The target is an ArnR1-like winged helix-turn-helix domain-containing protein from Thermoprotei, possibly just one domain of it. Its binding site is largely helical, with a nonpolar patch of leucines and methionines bordered by charged residues. The binder is a 74-residue, three-helix minibinder.

Target sequence: MWVLSSAVQVLLNRIKAPTEYEDDVVSKALILLAEKKLTRRQKEVLLKIYEIGSYKSMTGLARKIAKELDIPLSTAKWYLKEFRDMMLLRGGTAEEKGVKCSLTPAGIIIAKYLKKVM

Starting binder: DLAEKLRQGVQVFRAMKGDLSKEELKIIGSALKQAAKMMIKEFEKGESKISKKEVEEIAEEVAEALEDIKKQLQ

Modelled complex:
């Protein structure tokens, strides 16, 4: 038998009998955030990362992005740092030994959407 | 997996918040609340593979995000 803290239950406005569920409500929220917060160029870079997949390092991914989009390396590094700060990209740093640089699940959801609409 | 999507959604929301309209905040808040209730229901039915501790951690993160939204809507 599992018991959640009462404070959490109160804040979530506990439902005795749910009336309606939506399977993909989180994806809709992520898409709204992406449309509001990402510039066209950020969307293009994120989609390119999705096409590449994972990479051994963040620096290596930045070099590949810079080459493929014909932009300065420093600019590519800036985009990747921004995506990491937005929790859309993870791994590929010395502090994360053995973890490849790739989109997070949220980053993948957004990129799949962008692939469809761009 | 619903729980992982929800955790990621909350993290992204908290990292990207700012300059969102009251309408956008209501939409996001409703989505996070609904997803959290679904996650808890799946856990209570034994349909979830995550631990009780992880469910509680995610639910707490959602509650904090919803409280931040509530304050911004006031």
């Amino acid at each position: 038998m599992w018991v959640l803290s009462s404070a959490v239950q109160v804040l979530l406005n506990r439902i005795k009998a749910p009336t309606e569920y939506e399977d993909d409500v989180v994806s809709k929220a992520l898409i709204l955030l992406a449309e509001k917060k990402l510039t066209r160029r950020q969307k293009e870079v994120l989609l390119k990362i999705y096409e590449i997949g994972s990479y051994k390092s963040m620096t290596g991914l930045a070099r590949k992005i810079a080459k493929e989009l014909d932009i300065p390396l420093s600019t590519a590094k800036w985009y990747l740092k921004e995506f990491r700060d937005m929790m859309l990209l993870r791994g590929g740093t010395a502090e994360e030994k053995g973890v490849k640089c790739s989109l997070t699940p949220a980053g993948i959801i957004i990129a799949k959407y962008l692939k469809k609409v761009m | 997996d619903l729980a992982e999507k929800l955790r990621q959604g909350v993290q992204v929301f908290r990292a990207m918040k700012g300059d969102l309209s009251k309408e956008e905040l209501k939409i996001i808040g409703s989505a996070l609340k609904q997803a959290a209730k679904m996650m808890i229901k799946e856990f209570e039915k034994g349909e979830s593979k995550i631990s009780k501790k992880e469910v509680e951690e995610i639910a707490e993160e959602v509650a904090e995000a919803l409280e931040d939204i509530k304050k911004q809507l006031q």

At the outset, the binder's first helix and the following loop cover target Leu30, Leu33, Met86, Met87 and Leu88, while its second helix runs along target Val25, Leu32 and Lys36. Each candidate is made from the running best and replaces it only if predicted to bind better. All structures and outcomes here are computed, and experiments might tell a different story.

## Candidate 1: E24Q+A31V

In the binder's second helix, Glu24 lies against target Leu32 and Lys36, and Ala31 touches target Val25. The double mutant is expected to be a much weaker binder. It has no reliable placement on the target. Removing a negative charge beside a lysine could be costly, as could adding a branched side chain at position 31, but the two effects cannot be separated.

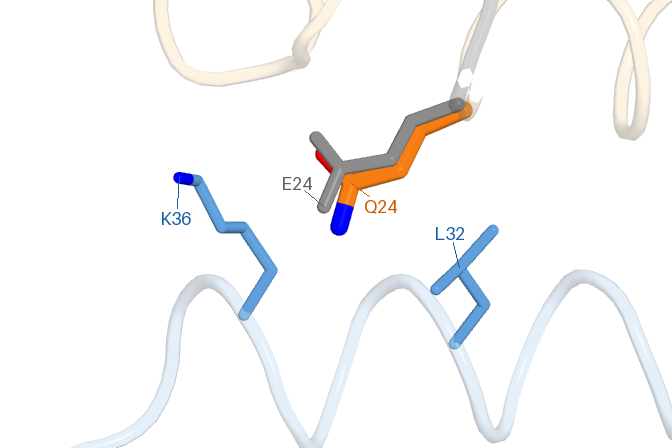
E24Q, overlaid on the earlier pose near target Leu32 and Lys36, with the old side chain gray, the new one orange and target residues blue. The close-ups each come from a single predicted structure, whose polar contacts are dashed; the text counts only contacts that most of the models share.

## Candidate 2: G9A

Gly9, in the binder's first helix, only grazes target Val26 and Leu30. Adding a methyl group leaves predicted binding about the same. Ala9 rests on target Leu30 and binder Lys5 reaches target Val26, but contacts with target Ile15 and Glu22 lapse, perhaps offsetting the gain. The mutation is not kept.

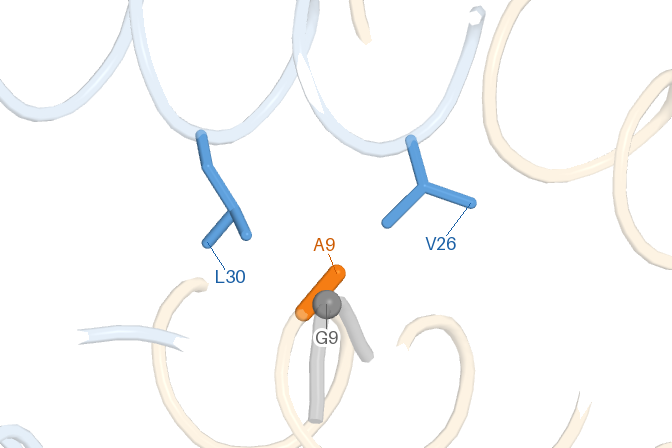
G9A with target Val26 and Leu30.

## Candidate 3: F43Y

Binder Phe43, late in the second helix, touches target Trp2. With tyrosine in its place, the modelled interaction is essentially unchanged. Tyr43 makes no lasting contact with the target, which suggests that the original aromatic pairing contributes little.

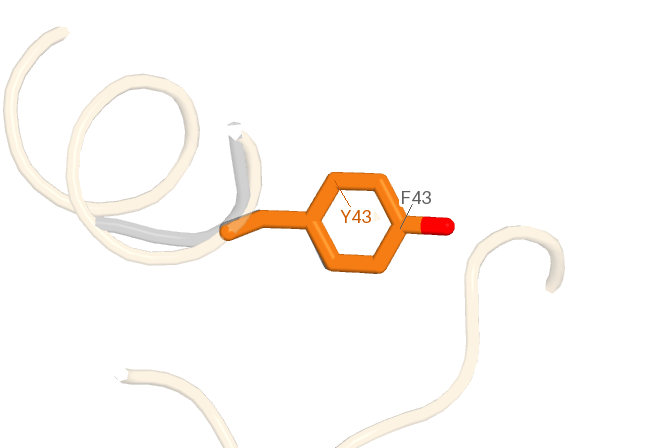
F43Y, with the old binder overlaid on the new pose and no target residue near enough to draw.

## Candidate 4: K5Y+I27F+A63M

These mutations fall in all three binder helices. Lys5 forms a salt bridge with target Asp24 and touches target Ile109, Ile27 rests on target Leu32, and Ala63 brushes target Leu11. Together they are predicted to impair binding severely. No dependable complex emerges. The lost charge pair or the added bulk might be responsible, though no single mutation can be blamed.

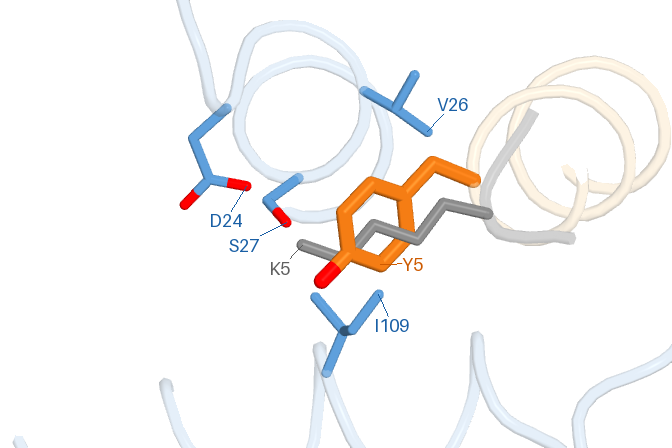
K5Y, overlaid on the earlier pose, with target Asp24, Val26, Ser27 and Ile109.

## Candidate 5: L6Y+K41A

Binder Leu6, in the first helix, has only a glancing contact with target Val26, as does Lys41, in the second, with target Pro18. This candidate is a far poorer predicted binder. Its position on the target is uncertain, and such faint original contacts do not explain so large a loss.

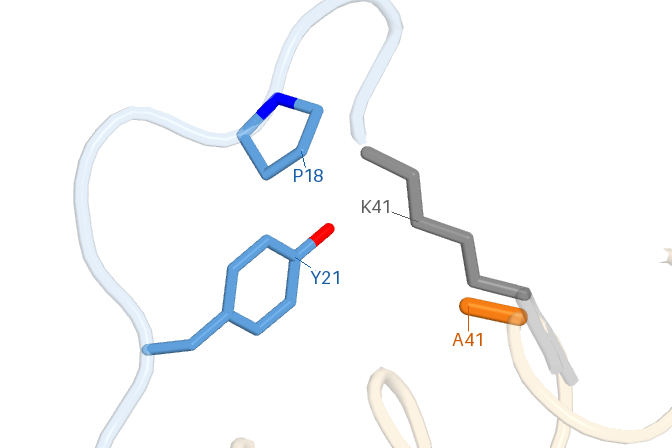
K41A, overlaid on the earlier pose, with target Pro18 and Tyr21.

## Candidate 6: E24R+K37S

Binder Glu24 sits by target Leu32 and Lys36. Further along the second helix, binder Lys37 hydrogen-bonds to the backbone of target Leu12 and touches target Ile15. Replacing both is expected to hurt greatly. The binder again finds no convincing pose. Arg24 would bring a positive charge up to target Lys36, a plausible source of repulsion, although the much shorter Ser37 may also contribute.

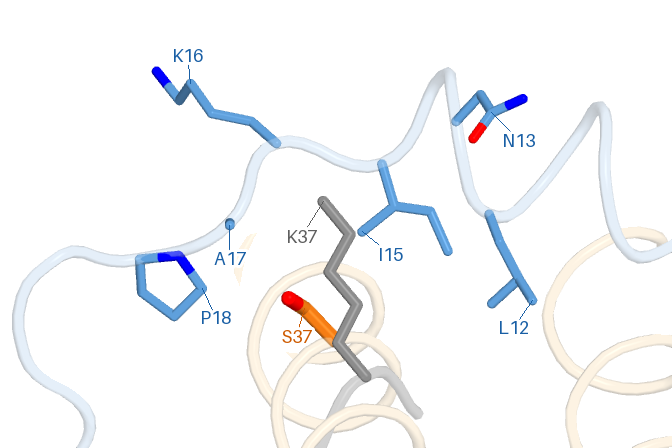
K37S with target Leu12, Ile15 and neighbouring residues.

## Candidate 7: K5L

Here the only residue changed is binder Lys5, which pairs with target Asp24 and lies against target Ile109. The modelled interaction gets weaker. Leu5 keeps the Ile109 contact and adds target Val26, while binder Gln34 picks up target Pro18. Leucine cannot form a salt bridge, however, and the extra nonpolar contact apparently fails to make up for it.

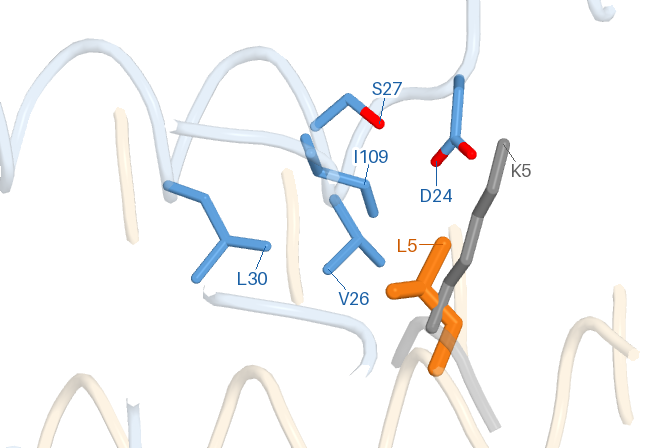
K5L with target Asp24, Val26, Ser27, Leu30 and Ile109.

## Candidate 8: F13M

Phe13, in the binder's first helix, leans on target Leu33. Methionine at this position is predicted to impair binding. Met13 touches the same leucine, so a change of partner is not the explanation. A rigid, flat ring may simply fill this space better than a flexible chain.

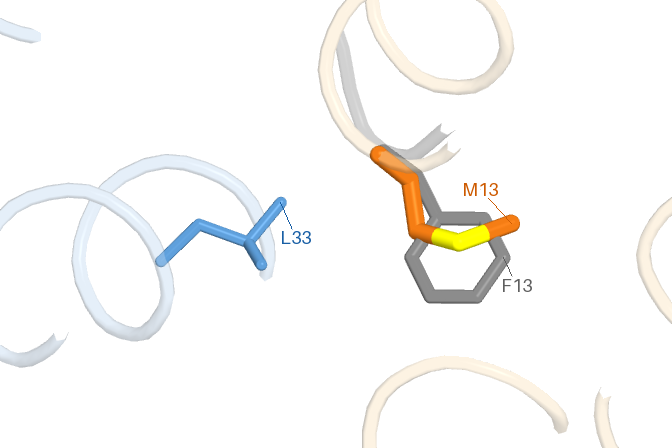
F13M with target Leu33.

## Candidate 9: G9N+V55L+E67K

Binder Gly9 is just within reach of target Val26 and Leu30, whereas Val55 and Glu67, in the third helix, have no regular target partner. The result is a much poorer predicted binder, with no trustworthy pose. Since alanine is tolerated at position 9, the larger, polar asparagine may fit badly against that nonpolar surface. Indirect effects from the third helix remain possible.

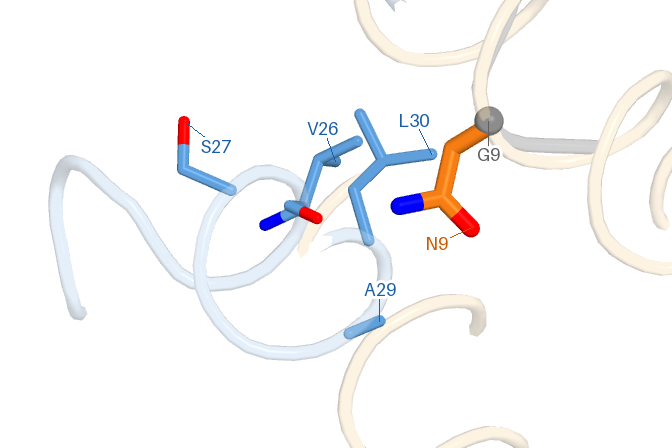
G9N, overlaid on the earlier pose, with target Val26, Ser27, Ala29 and Leu30.

## Candidate 10: D19G+K33H

Asp19, in the loop after the binder's first helix, skims target Lys36 and Lys37, and Lys33, in the second helix, skims target Leu12. This pair is expected to help, and it becomes the running best.

His33 hydrogen-bonds to the backbone of target Leu11 and lies against Leu11 and Ile15. Gly19 remains marginally in touch with target Lys37, and binder Lys5 gains target Val26. The histidine ring offers both a polar group and a packing surface, while glycine may ease the turn of the loop; either could underlie the improvement.

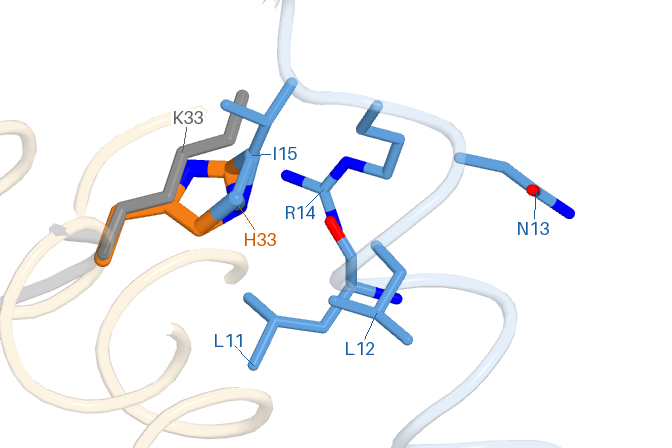
K33H with target Leu11, Leu12, Asn13, Arg14 and Ile15.

## Candidate 11: E24D

In the running best, binder Glu24 touches target Leu32 and Lys36 and forms a salt bridge with the lysine. Shortening it by one methylene gives what is expected to be a stronger binder, and the mutation is carried forward.

Asp24 preserves these interactions. Elsewhere, binder Leu20 meets target Lys37, binder Ile40 meets target Leu12, and binder Lys52 hydrogen-bonds to the backbone of target Val3. The shorter acid may hold the charge pair with less flexibility and let the binder seat better. A preference for negative charge would also fit the glutamine and arginine results, though neither was tested alone.

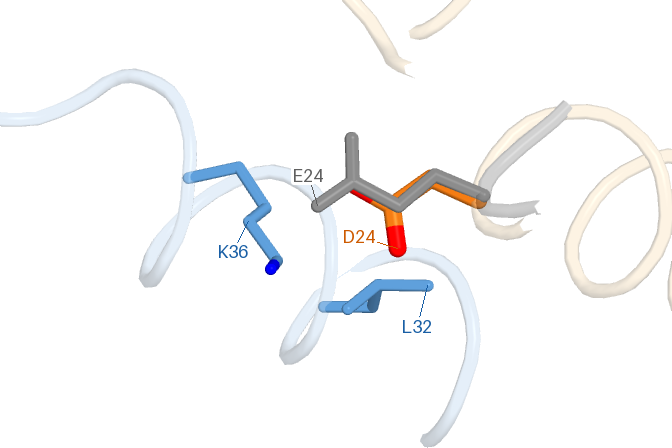
E24D with target Leu32 and Lys36.

## Candidate 12: A63I+E67R

Both positions belong to the binder's third helix, where Ala63 is barely in contact with target Ala7 and Leu11 and Glu67 has no consistent partner. Predicted binding hardly moves, so the running best stands. Neither Ile63 nor Arg67 engages the target persistently, suggesting that these positions lie outside the working interface.

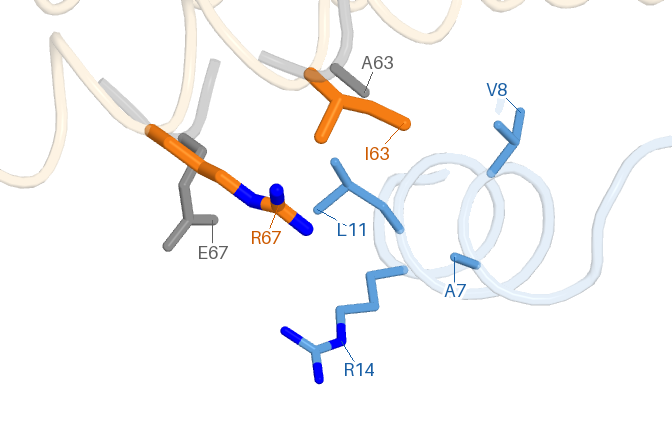
A63I+E67R with target Ala7, Val8, Leu11 and Arg14.

## Candidate 13: I28Y+Q34M

On the binder's second helix, Ile28 nestles against target Leu32 and Leu33, and Gln34 touches target Val25. With both replaced, the modelled interaction gets much weaker.

Tyr28 contacts target Ala29 and Leu33 but not Leu32, and Met34 shifts to target Pro18. Binder Phe13 loses target Leu33, and the links from binder Ile40 and Lys52 to target Leu12 and Val3 disappear. Tyrosine may be too large for this space and displace its neighbours, though Met34 could share the responsibility.

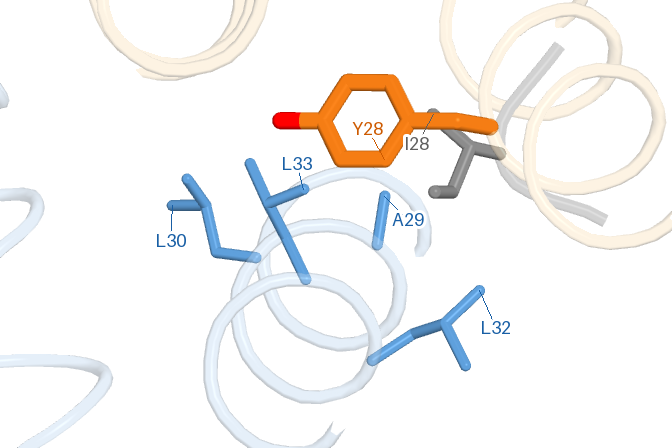
I28Y with target Ala29, Leu30, Leu32 and Leu33.

## Candidate 14: Q34R

Binder Gln34, which rests on target Val25, now changes alone. Arginine is expected neither to help nor to hurt, and it is not adopted. Arg34 finds no stable partner despite the nearby target Glu20 and Glu22, and binder Met38 loses touch with target Tyr21. These contacts therefore seem dispensable.

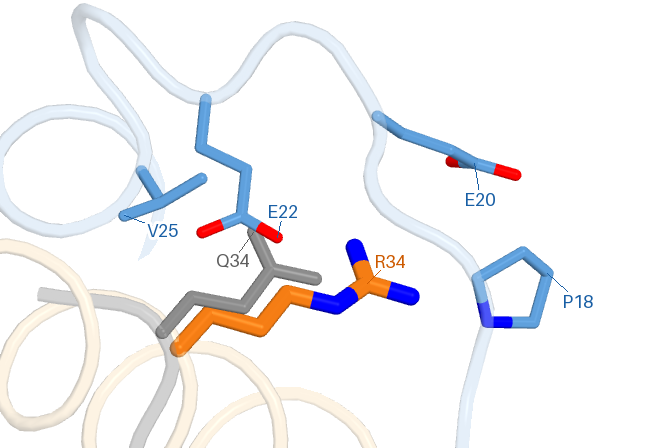
Q34R with target Pro18, Glu20, Glu22 and Val25.

## Candidate 15: Q8R+G18Y

Gln8, in the binder's first helix, lies on target Pro105, and Gly18, in the following loop, makes a backbone hydrogen bond to target Lys37. The combination is predicted to impair binding sharply.

Arg8 has no enduring target contact, while Tyr18 retains the hydrogen bond. Binder Met16 gains target Leu38, but binder Lys5, Leu20 and Ile40 come away from target Ile109, Leu33 and Leu12, respectively. Arginine may be too long to settle by the proline, or tyrosine may strain a loop suited to glycine.

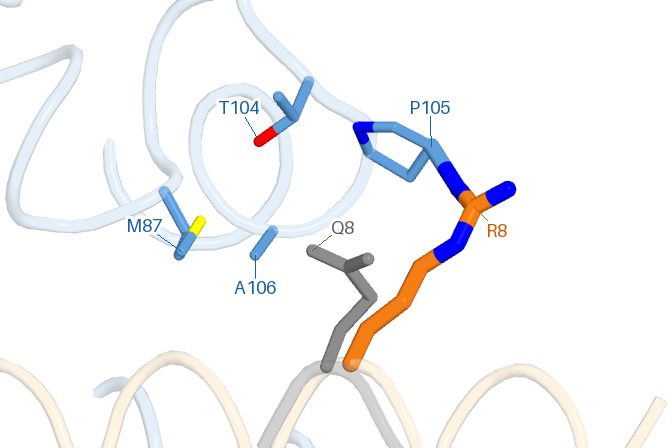
Q8R with target Met87, Thr104, Pro105 and Ala106.

## Candidate 16: Q8S+G9A+A31N

In the running best, binder Gln8 touches target Pro105, Gly9 grazes target Val26 and Leu30, and Ala31 meets target Val25. The triple mutant is expected to be a much stronger binder, and all three mutations are carried forward.

Ser8 fits against target Pro105 and Ala106 and hydrogen-bonds to the Ala106 backbone. Ala9 contacts target Leu30, Asn31 stays on target Val25, and binder Met16 extends to target Leu38. A small hydroxyl-bearing residue plausibly lets the first helix approach closely while satisfying a backbone polar group. Still, G9A alone made little difference earlier and the other two are never isolated, so the credit belongs to the set.

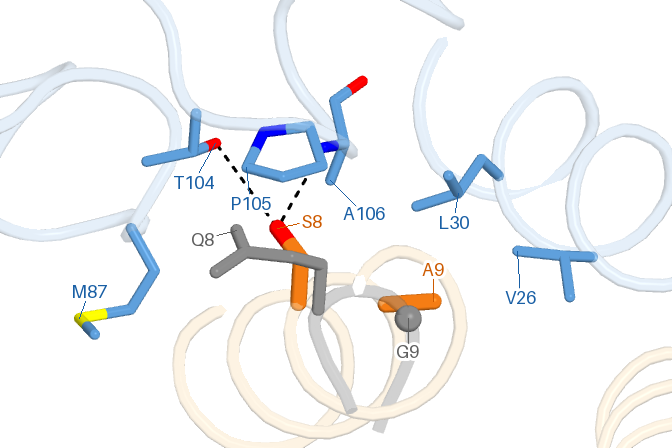
Q8S+G9A with target Val26, Leu30, Met87, Thr104, Pro105 and Ala106.

## Candidate 17: K37R

By this stage, binder Lys37 in the second helix has no sustained contact with the target. Exchanging it for arginine yields a comparable predicted binder, and lysine stays. Arg37 only brushes target Leu11, as might be expected of a conservative change at the periphery.

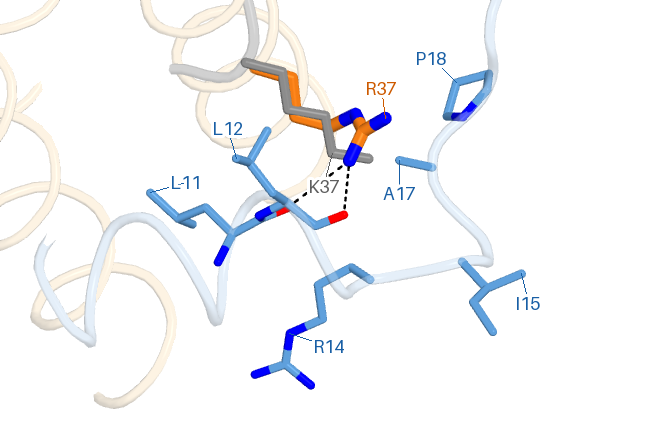
K37R with target Leu11, Leu12, Ile15 and nearby residues.

## Candidate 18: S8F+N31V

Binder Ser8 lies against target Pro105 and Ala106, hydrogen-bonding to the latter's backbone, and Asn31 touches target Val25. Making both nonpolar is expected to hurt badly.

Phe8 contacts target Arg90, Thr104 and Pro105 but gives up Ala106 and the hydrogen bond. Val31 adds target Ala29 and binder Lys5 adds target Val26, while binder Glu4 and Met16 lose target Pro105 and Leu38. The ring may prop the first helix away from the surface. Val31 is also suspect, since both candidates containing it fare poorly.

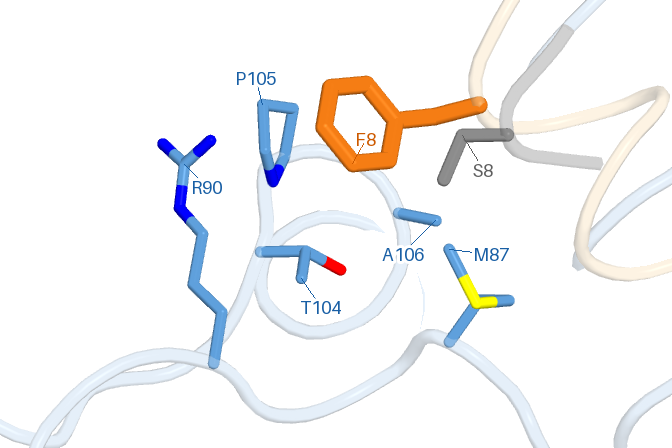
S8F with target Met87, Arg90, Thr104, Pro105 and Ala106.

## The resulting design

The overall best is candidate 16, which carries Q8S+G9A+D19G+E24D+A31N+K33H. Its interface is modelled with confidence, and it is predicted to bind far better than the starting design.

Final binder: DLAEKLRSAVQVFRAMKGGLSKEDLKIIGSNLHQAAKMMIKEFEKGESKISKKEVEEIAEEVAEALEDIKKQLQ

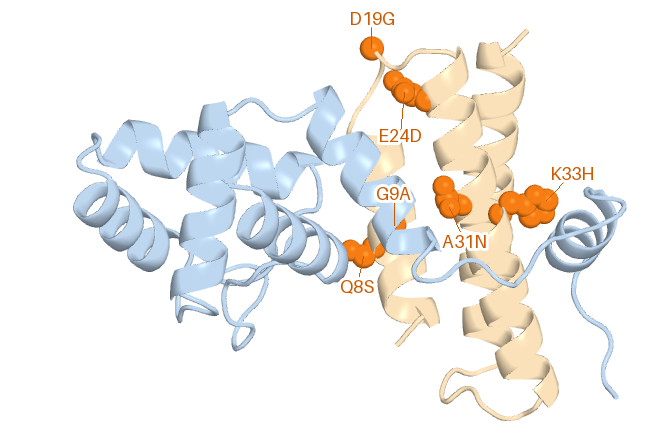
The final complex, with the target pale blue, the binder pale orange and side chains that differ from the start as orange spheres.

The predictions favor a nonpolar centre, with binder Val12, Phe13, Ala15, Met16, Ile27 and Ile28 covering target Leu30, Leu32, Leu33 and Met86 to Leu88. Within that group, phenylalanine is preferred to methionine at position 13; the others are supported mainly by their contacts. They also favor small residues on the first helix, with Ser8 reaching the backbone of target Ala106 and Ala9 against target Leu30, in combination with Asn31 on target Val25.

Around this centre, the best-supported choice is a short acid at binder position 24, facing target Lys36. Lysine is preferred to leucine at position 5, although its salt bridge is not among the final contacts. Binder Gly18 hydrogen-bonds to target Lys37 through the backbone, and binder Lys41 pairs with target Glu20. Gly19 and His33 are favored as a pair, even though neither holds a steady target contact in the final complex. The conservative or peripheral changes Q34R, K37R, F43Y and A63I+E67R bring no predicted gain.

The predictions argue against bulky residues at binder positions 8 and 28, asparagine at 9, valine at 31, and a neutral or positive residue at 24. Each of these warnings comes from combined mutations, so they are less certain than the preferences at positions 5 and 13 and for aspartate over glutamate at 24.